Variant by variant: a nanobody against ester cyclase

The target is an ester cyclase from Actinomycetes, and the sequence shown may be one domain of it.

Target sequence: MARLVRAGELEVSGEDQAEAATYFDTEKFRFHGADGFESDFAGLTAYFASVREAFDDRAIRRGIVVAEDDHLACQTWIEGTFAREFTQSPVGPLPPNGKRVVFDLINIFRFDDRGRLVEEWVRNDSRSLLRQLGAEGS

Starting nanobody, its residues numbered sequentially along the chain: EVQLVESGGGLVQAGGSLRLSCAASGSISSSYSLRWYRQAPGKQRELVASILSDGFTYYVDSVKGRFTISRDNAENTLYLQMNSLKPEDTAVYYCWDQQFYYSTTHYWGQGTQVTVSS

Backbone model:
């Protein structure tokens, strides 16, 4: 748990990315989103970079945690002030609105026998996120 | 590895209409986000409209109510119906395909010119 919390804080803050990488098996790591999306460590790192580019005063917080064997599931909130264009929004580039935005997530993580992150599944509510970003549509 | 080809651009008088098409070489039925962008001379490329895999549509304010994004998954084609065209809509229009929400991988078309005369 402590390594997971630290890894998340570093990815959200953008500090010490060399340390952040030590918490992963960066060659084997796989990230799974909805609808069969898969990516790797480089893709995850690029997504966090896009979040840092758009949001100020970023924070990450965990809620309920459930663990079984080499898996851990948790509630996650990533917060930030929407201060610059967010190019990786669900609908594409959105202009900033200065509001506090919360990425409301459920994650499942898998660890190897050395305690490194090797797999992650994530789900989020894109409609809640779009509403907070000021994107209204049909 | 998805190839996108735009068509349907041209010269039109203000107040007129055009329908842009974007033919994809692969399936778009599961694409997370399909978009139209445009780039006017001397300006940065800008988002025009998006359609998500669940049918959610988003339009920038300057085109809201005038443009309609849609797709035909059977024909692997994205559309932009442009009505009530204005000279400021003059630009090269590009289609864009992102297969997955968290992916940095996406594909651009080559663009189609739209010119709106006053």
């Amino acid at each position: 748990m402590a390594r997971l919390v630290r890894a998340g804080e570093l990815e959200v803050s953008g500090e010490d990315q060399a340390e952040a990488a030590t918490y992963f098996d960066t060659e084997k790591f796989r990230f799974h989103g909805a609808d069969g999306f898969e990516s790797d460590f480089a893709g995850l790192t690029a997504y966090f970079a896009s979040v840092r580019e758009a949001f100020d005063d970023r924070a990450i917080r965990r809620g309920i945690v459930v663990a079984e064997d080499d898996h851990l599931a948790c509630q996650t909130w990533i917060e930030g002030t929407f201060a610059r264009e967010f190019t990786q929004s669900p609908v594409g580039p959105l202009p900033p609105n200065g509001k506090r935005v919360v990425f409301d997530l459920i994650n499942i993580f898998r660890f190897d026998d050395r305690g490194r992150l090797v797999e992650e599944w994530v789900r989020n509510d894109s409609r809640s996120l779009l509403r907070q970003l000021g994107a209204e549509g049909s | 590895e998805v190839q996108l080809v735009e068509s349907g651009g041209g010269l039109v008088q203000a107040g007129g209409s055009l329908r842009l098409s974007c033919a994809a070489s692969g399936s778009i039925s599961s694409s997370y986000s399909l978009r139209w962008y445009r780039q006017a001379p001397g300006k940065q490329r800008e988002l025009v409209a998006s359609i998500l895999s669940d049918g959610f549509t988003y339009y920038v304010d300057s085109v809201k109510g005038r443009f309609t994004i849609s797709r035909d998954n059977a024909e692997n084609t994205l559309y932009l119906q442009m009505n009530s065209l204005k000279p400021e809509d003059t630009a090269v229009y590009y289609c864009w395909d992102q297969q997955f929400y968290y992916s940095t991988t996406h594909y651009w078309g080559q663009g189609t010119q739209v010119t709106v005369s006053s």

Nothing described here has been made or tested in the laboratory; the structures and the effects on binding are all computed predictions.

The first variant carries two mutations in CDR2, the second of the nanobody's three binding loops: Asp54→Leu/Phe56→Trp. In the parent sequence, which at this point is the starting nanobody, Asp54 forms a salt bridge with the target's Arg127. Phe56 sits close by, packed against the target's Val91, Arg127, Leu130 and Gly137. The double mutant falls far behind the parent in the prediction, so both original residues stay. The model no longer settles on a reliable placement for the nanobody, which leaves no new contacts to read. Leucine has no charge with which to answer Arg127, and that probably hurts, but the larger tryptophan arrives at the same time and the two effects cannot be separated.

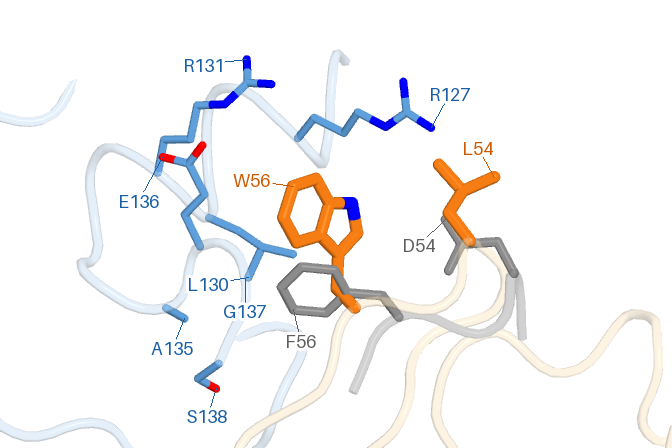
Close-up of Asp54→Leu/Phe56→Trp near the target's Arg127, Leu130 and Gly137, with the old side chains in gray, the new ones in orange and the target's residues in blue. These views use one predicted model apiece and draw its polar contacts as dashes; the text follows the consensus of the predictions, so the two can differ.

The next variant has a single mutation, also in CDR2: Tyr58→Leu. Tyr58 lies against the target's Val91, Leu94 and Ala135, a mostly greasy patch. The mutation is predicted to be strongly deleterious, and the parent sequence is unchanged. Here too the model finds no dependable pose. Leucine is hydrophobic, as the patch is, but it is smaller than tyrosine and has no aromatic ring, so hydrophobicity alone is probably not enough at this position.

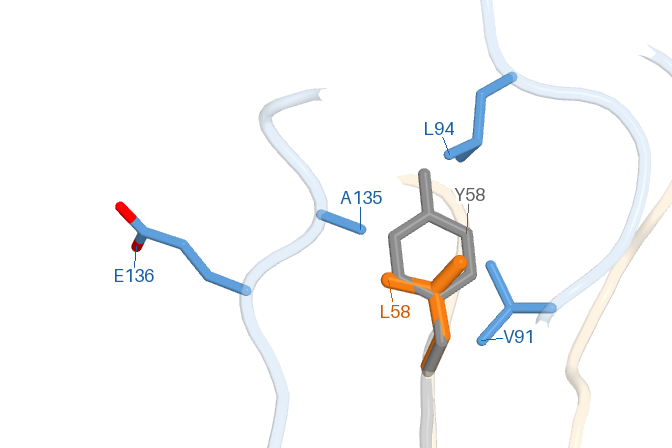
Close-up of Tyr58→Leu, laid onto the earlier design's pose, with the target's Val91, Leu94, Ala135 and Glu136.

At the same position, another variant carries Tyr58→Trp. The residue being replaced is the same tyrosine, with the same three target neighbors: Val91, Leu94 and Ala135. This variant greatly underperforms the parent in silico, and Tyr58 is kept. Once more the predicted complex has no trustworthy arrangement. Tryptophan keeps an aromatic character but is bulkier than tyrosine and lacks its hydroxyl group. Taken with the leucine result, this suggests that the site is selective for something close to tyrosine's own size and shape.

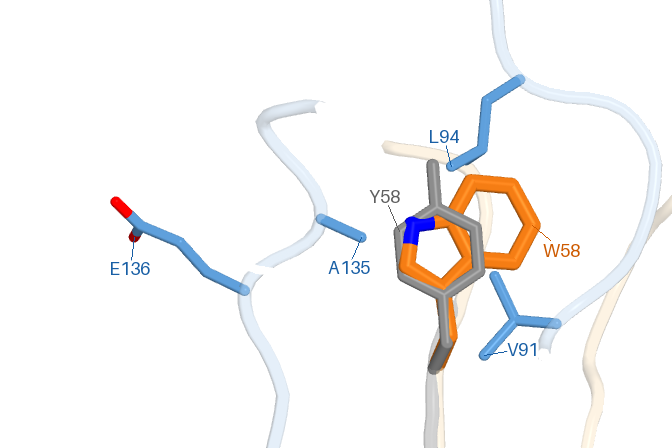
Close-up of Tyr58→Trp, laid onto the earlier design's pose, with the target's Val91, Leu94, Ala135 and Glu136.

The following variant moves to CDR1, with Arg35→His. In the parent sequence, Arg35 packs against the target's Val91 and Gly92, part of the same loop that Tyr58 touches. The mutation is predicted to be severely damaging, and arginine remains. No confident placement survives from which to read histidine's contacts. Histidine is shorter than arginine and less reliably charged, so it may fail to replace the longer side chain's packing.

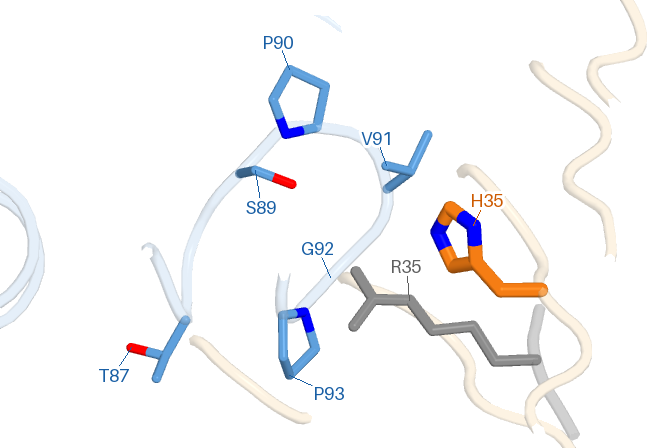
Close-up of Arg35→His, with the target's Val91, Gly92 and Pro93 among the residues drawn.

Next comes CDR3, the third binding loop, with Phe100→Lys. Phe100 packs on the target's Gly36 and Phe37. The variant comes out ahead in the prediction, and Lys100 is carried forward into a new parent sequence. The whole pose shifts. The backbone of Lys100 now forms a hydrogen bond with the backbone of the target's Glu38, while Tyr32 and Tyr101 of the nanobody let go of the target's Pro90, and Tyr102 lets go of Phe31. The target is acidic here, with Asp35 and Glu38 close together, so a positive side chain may suit the area better than a greasy one, although no salt bridge is seen.

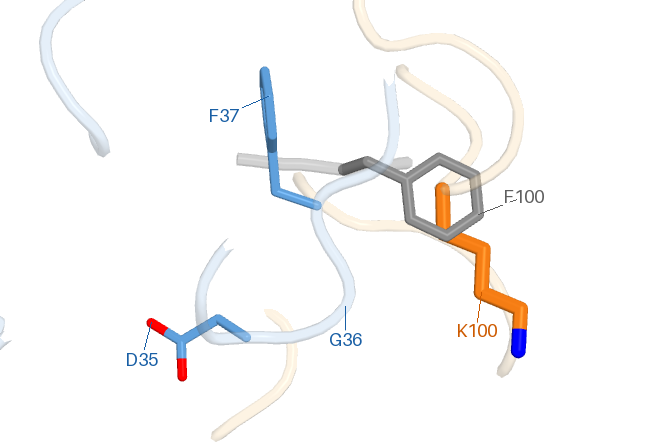
Close-up of Phe100→Lys, with the target's Asp35, Gly36 and Phe37.

With Lys100 in place, a variant changes CDR1 through Ser33→Asn. Ser33 makes only slight contact with the target's Pro90. The variant comes out behind the parent in the prediction, and serine is retained. This is surprising from the contacts alone: the side chain of Asn33 gains a hydrogen bond to the backbone of Pro90, and the nanobody's Ser103 adds packing against Glu38. The listed contacts do not explain the loss, a reminder that an extra hydrogen bond does not guarantee a better predicted binder.

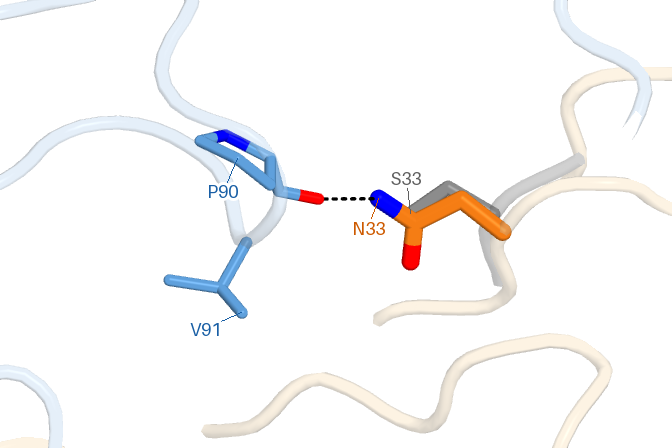
Close-up of Ser33→Asn, with the target's Pro90 and Val91.

The next variant alters two CDR3 positions, Gln98→Arg/Lys100→Gly. Gln98 grazes the target's Phe37, while Lys100 supplies the backbone hydrogen bond to Glu38. The pair is predicted to be deleterious, and neither mutation is kept. Neither Arg98 nor Gly100 holds a steady contact with the target, so the bond at position 100 is gone. Glycine has no side chain and makes a loop more flexible, which may contribute, but the pair does not show how much of the loss belongs to each change.

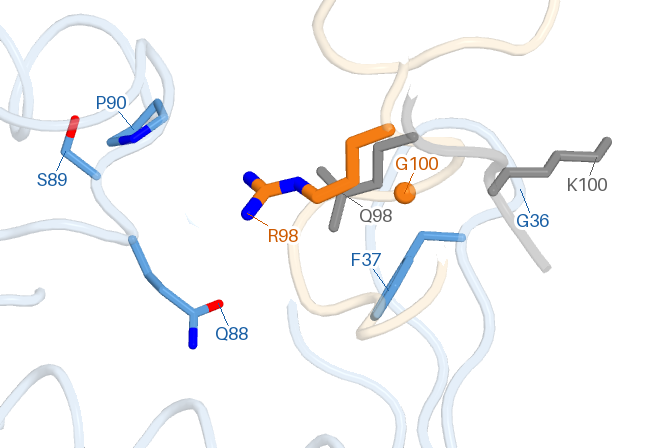
Close-up of Gln98→Arg/Lys100→Gly, with the target's Gly36, Phe37, Gln88, Ser89 and Pro90.

Further along CDR3, a variant carries Ser103→Thr. Ser103 is well engaged in the parent: it packs on the target's Phe37 and Ser39, shares a backbone-to-backbone hydrogen bond with Glu38, and forms another hydrogen bond to Ser39. The mutation is predicted to be neutral, and the parent keeps its serine. Thr103 still packs on Phe37 and retains the backbone pairing with Glu38, but its side chain now bonds to the backbone of Glu38 and its contacts with Ser39 disappear. Threonine has the same hydroxyl group as serine plus one methyl, which fits with so small an effect.

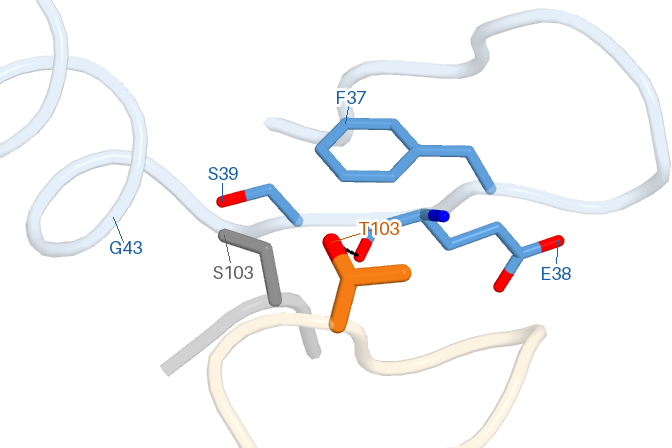
Close-up of Ser103→Thr, with the target's Phe37, Glu38, Ser39 and Gly43.

The neighboring position changes next, with Tyr102→Asp. In the current pose Tyr102 does little, touching the target's Glu38 only lightly. The variant outperforms the parent in silico, and Asp102 joins Lys100 in the new parent sequence. Asp102 itself also has no more than a light touch on Glu38. The visible gain is next door, where Tyr101 acquires a backbone-to-backbone hydrogen bond with the target's Gly36. Two acidic side chains would not be expected to attract each other, so the benefit is more likely indirect, perhaps through the loop, though the contacts do not settle it.

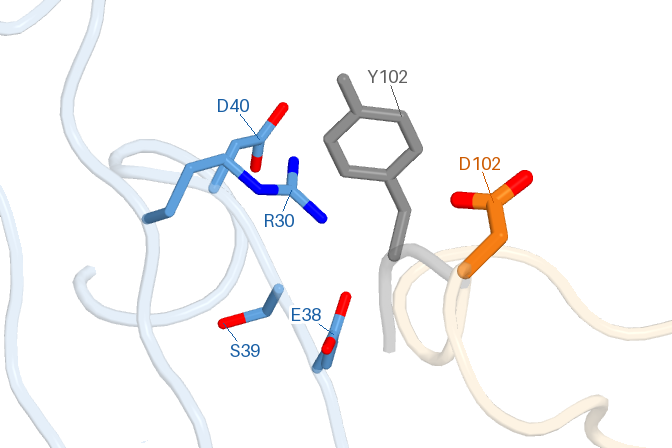
Close-up of Tyr102→Asp, with the target's Arg30, Glu38, Ser39 and Asp40.

Two CDR3 mutations then come together in Ser103→Thr/His106→Glu. In this parent, Ser103 packs on the target's Phe37, pairs backbone to backbone with Glu38, and also uses its side chain to bond to the Glu38 backbone. His106 has no steady contact with the target. The pair is predicted to be advantageous, and both mutations are carried forward. Thr103 keeps the packing and the side-chain hydrogen bond but loses the backbone pairing, while Glu106 remains out of steady contact. The interface therefore does not explain the improvement. Threonine alone made little difference in the earlier parent, which hints that Glu106 matters, but Glu106 is never examined alone.

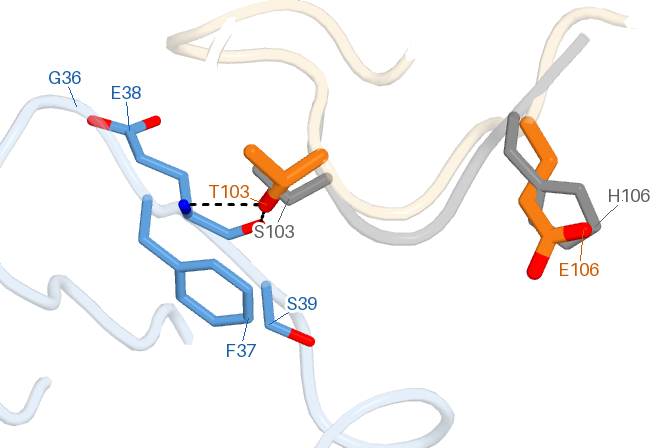
Close-up of Ser103→Thr/His106→Glu, with the target's Gly36, Phe37, Glu38 and Ser39.

The next variant combines Gln98→Arg/Tyr101→Lys. Gln98 still only brushes the target's Phe37, whereas Tyr101 packs on Gly36 and Glu38 and holds the backbone hydrogen bond with Gly36. The variant underperforms the parent in silico, and both residues stay as they were. Arg98 lightly touches Phe37 and Gln88, and Lys101 is reduced to a light touch on Glu38. Thr103 gains packing and a backbone pairing with Glu38, but Lys100 loses its packing on Asp35. The loss of tyrosine's broad aromatic surface is a plausible reason, though the pair alone cannot assign the blame.

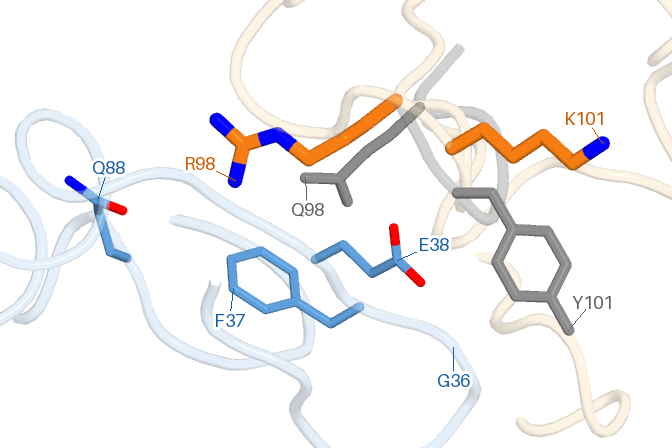
Close-up of Gln98→Arg/Tyr101→Lys, with the target's Gly36, Phe37, Glu38 and Gln88.

Another pairing links CDR1 and CDR3: Ser33→Asn/Tyr101→Lys. Ser33 makes its usual slight contact with the target's Pro90, and Tyr101 has the Gly36 and Glu38 contacts just described. The pair is predicted to be damaging, and the parent is unchanged. Asn33 touches Pro90 no more firmly than serine did. Lys101 does form a salt bridge with Glu38, as opposite charges allow, but tyrosine's packing and its bond to Gly36 are lost, along with Thr57's hydrogen bond to Ser138 and Thr104's packing on Ser39. One new salt bridge apparently does not repay those losses.

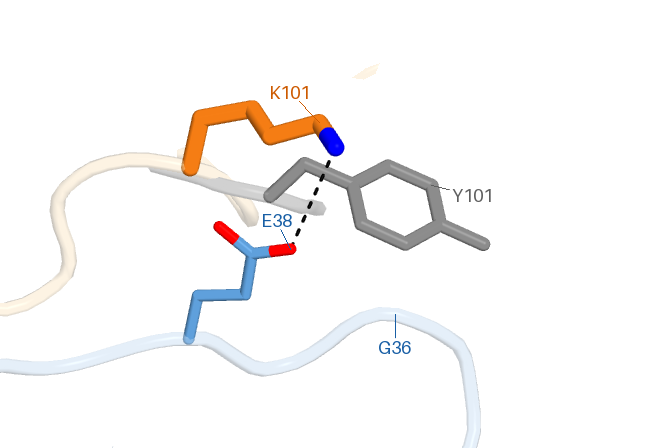
Close-up of Tyr101→Lys from the variant Ser33→Asn/Tyr101→Lys, with the target's Gly36 and Glu38.

A further variant joins Ser33→Asn/Gln98→Arg. Both original residues sit at the edge of the contact, Ser33 near the target's Pro90 and Gln98 near its Phe37. This variant comes out far behind in the prediction, and neither mutation is adopted. Asn33 again bonds through its side chain to the Pro90 backbone, Arg98 only skims Phe37, and Thr104 loses its packing on Ser39. These modest changes do not account for so large a drop, and the two mutations cannot be given separate shares of it.

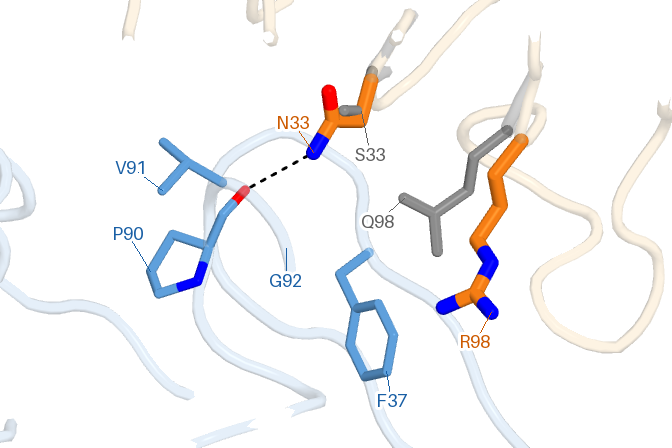
Close-up of Ser33→Asn/Gln98→Arg, with the target's Phe37, Pro90, Val91 and Gly92.

Tyr101→Lys also appears by itself. The tyrosine it replaces packs on the target's Gly36 and Glu38 and pairs with the Gly36 backbone. Alone, the mutation is predicted to be deleterious, so Tyr101 stays. Lys101 has only a light touch on Glu38. Lys100 regains a backbone hydrogen bond with Glu38, but Tyr32 loses its packing on Asp35 and Thr104 its packing on Ser39. This isolates the effect: lysine at 101 is unfavorable without any partner mutation, probably because a slim charged chain cannot replace the tyrosine ring's packing.

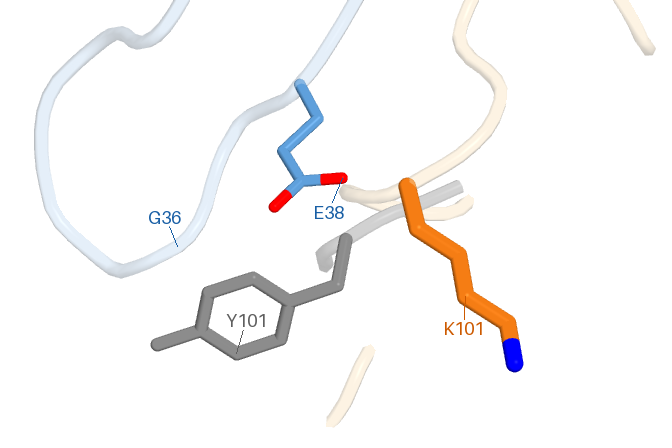
Close-up of Tyr101→Lys, with the target's Gly36 and Glu38.

Tyr58→Leu is also modelled in the improved parent sequence, where Tyr58 still packs on the target's Val91, Leu94 and Ala135. It is predicted to be strongly damaging here as well, and tyrosine remains. The model gives no reliable pose, just as in the starting nanobody. The CDR3 changes have not relaxed the demand at position 58, consistent with a need for an aromatic residue of tyrosine's size.

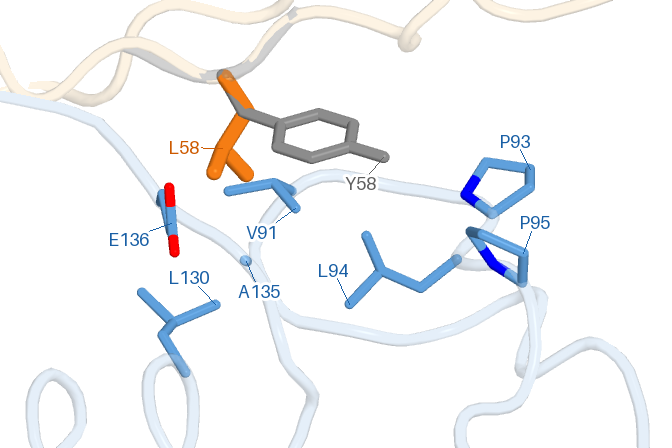
Close-up of Tyr58→Leu, laid onto the earlier design's pose, with the target's Val91, Leu94, Ala135 and Glu136 among the residues drawn.

The best design overall is therefore the parent sequence carrying Phe100→Lys, Tyr102→Asp, Ser103→Thr and His106→Glu. It is predicted to be far better than the starting nanobody, with a confidently modelled interface.

Final sequence: EVQLVESGGGLVQAGGSLRLSCAASGSISSSYSLRWYRQAPGKQRELVASILSDGFTYYVDSVKGRFTISRDNAENTLYLQMNSLKPEDTAVYYCWDQQKYDTTTEYWGQGTQVTVSS

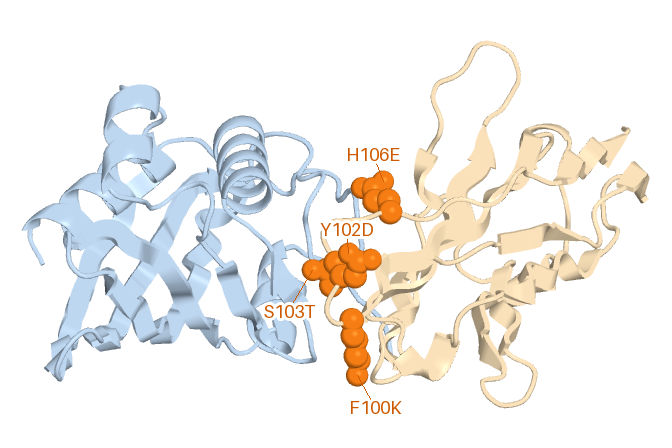
The whole final complex, with the target in pale blue, the binder in pale orange, and the side chains that differ from the start (Lys100, Asp102, Thr103 and Glu106) as orange spheres.

What this target wants, as far as the predictions show, is a firm CDR2 and a carefully tuned CDR3. In CDR2, they favor tyrosine at 58 against the target's Val91, Leu94 and Ala135; both a smaller aliphatic residue and a bulkier aromatic one fare very badly. They also favor keeping the acidic Asp54 opposite the target's Arg127 together with the aromatic Phe56, although those two were only changed as a pair. In CDR1, Arg35 is better left alone than changed to histidine, even though it is not among the final design's listed contacts, and a small serine at 33 is preferred to asparagine.

In CDR3, the predictions favor lysine over phenylalanine at 100, beside the target's acidic Asp35 and Glu38. They favor an aromatic tyrosine at 101, where lysine loses out alone and in combination, even when it reaches Glu38. Aspartate is preferred to tyrosine at 102, for reasons the contacts leave open. A small hydroxyl residue suits 103, with serine and threonine nearly equivalent when compared directly. Glutamate at 106 looks helpful, but was seen only alongside threonine. Arginine at 98 appears only in losing combinations, so caution is reasonable there, but not a firm rule. The broader lesson is to protect well-packed aromatic residues first, and not to expect a single added hydrogen bond or salt bridge to make up for losing them.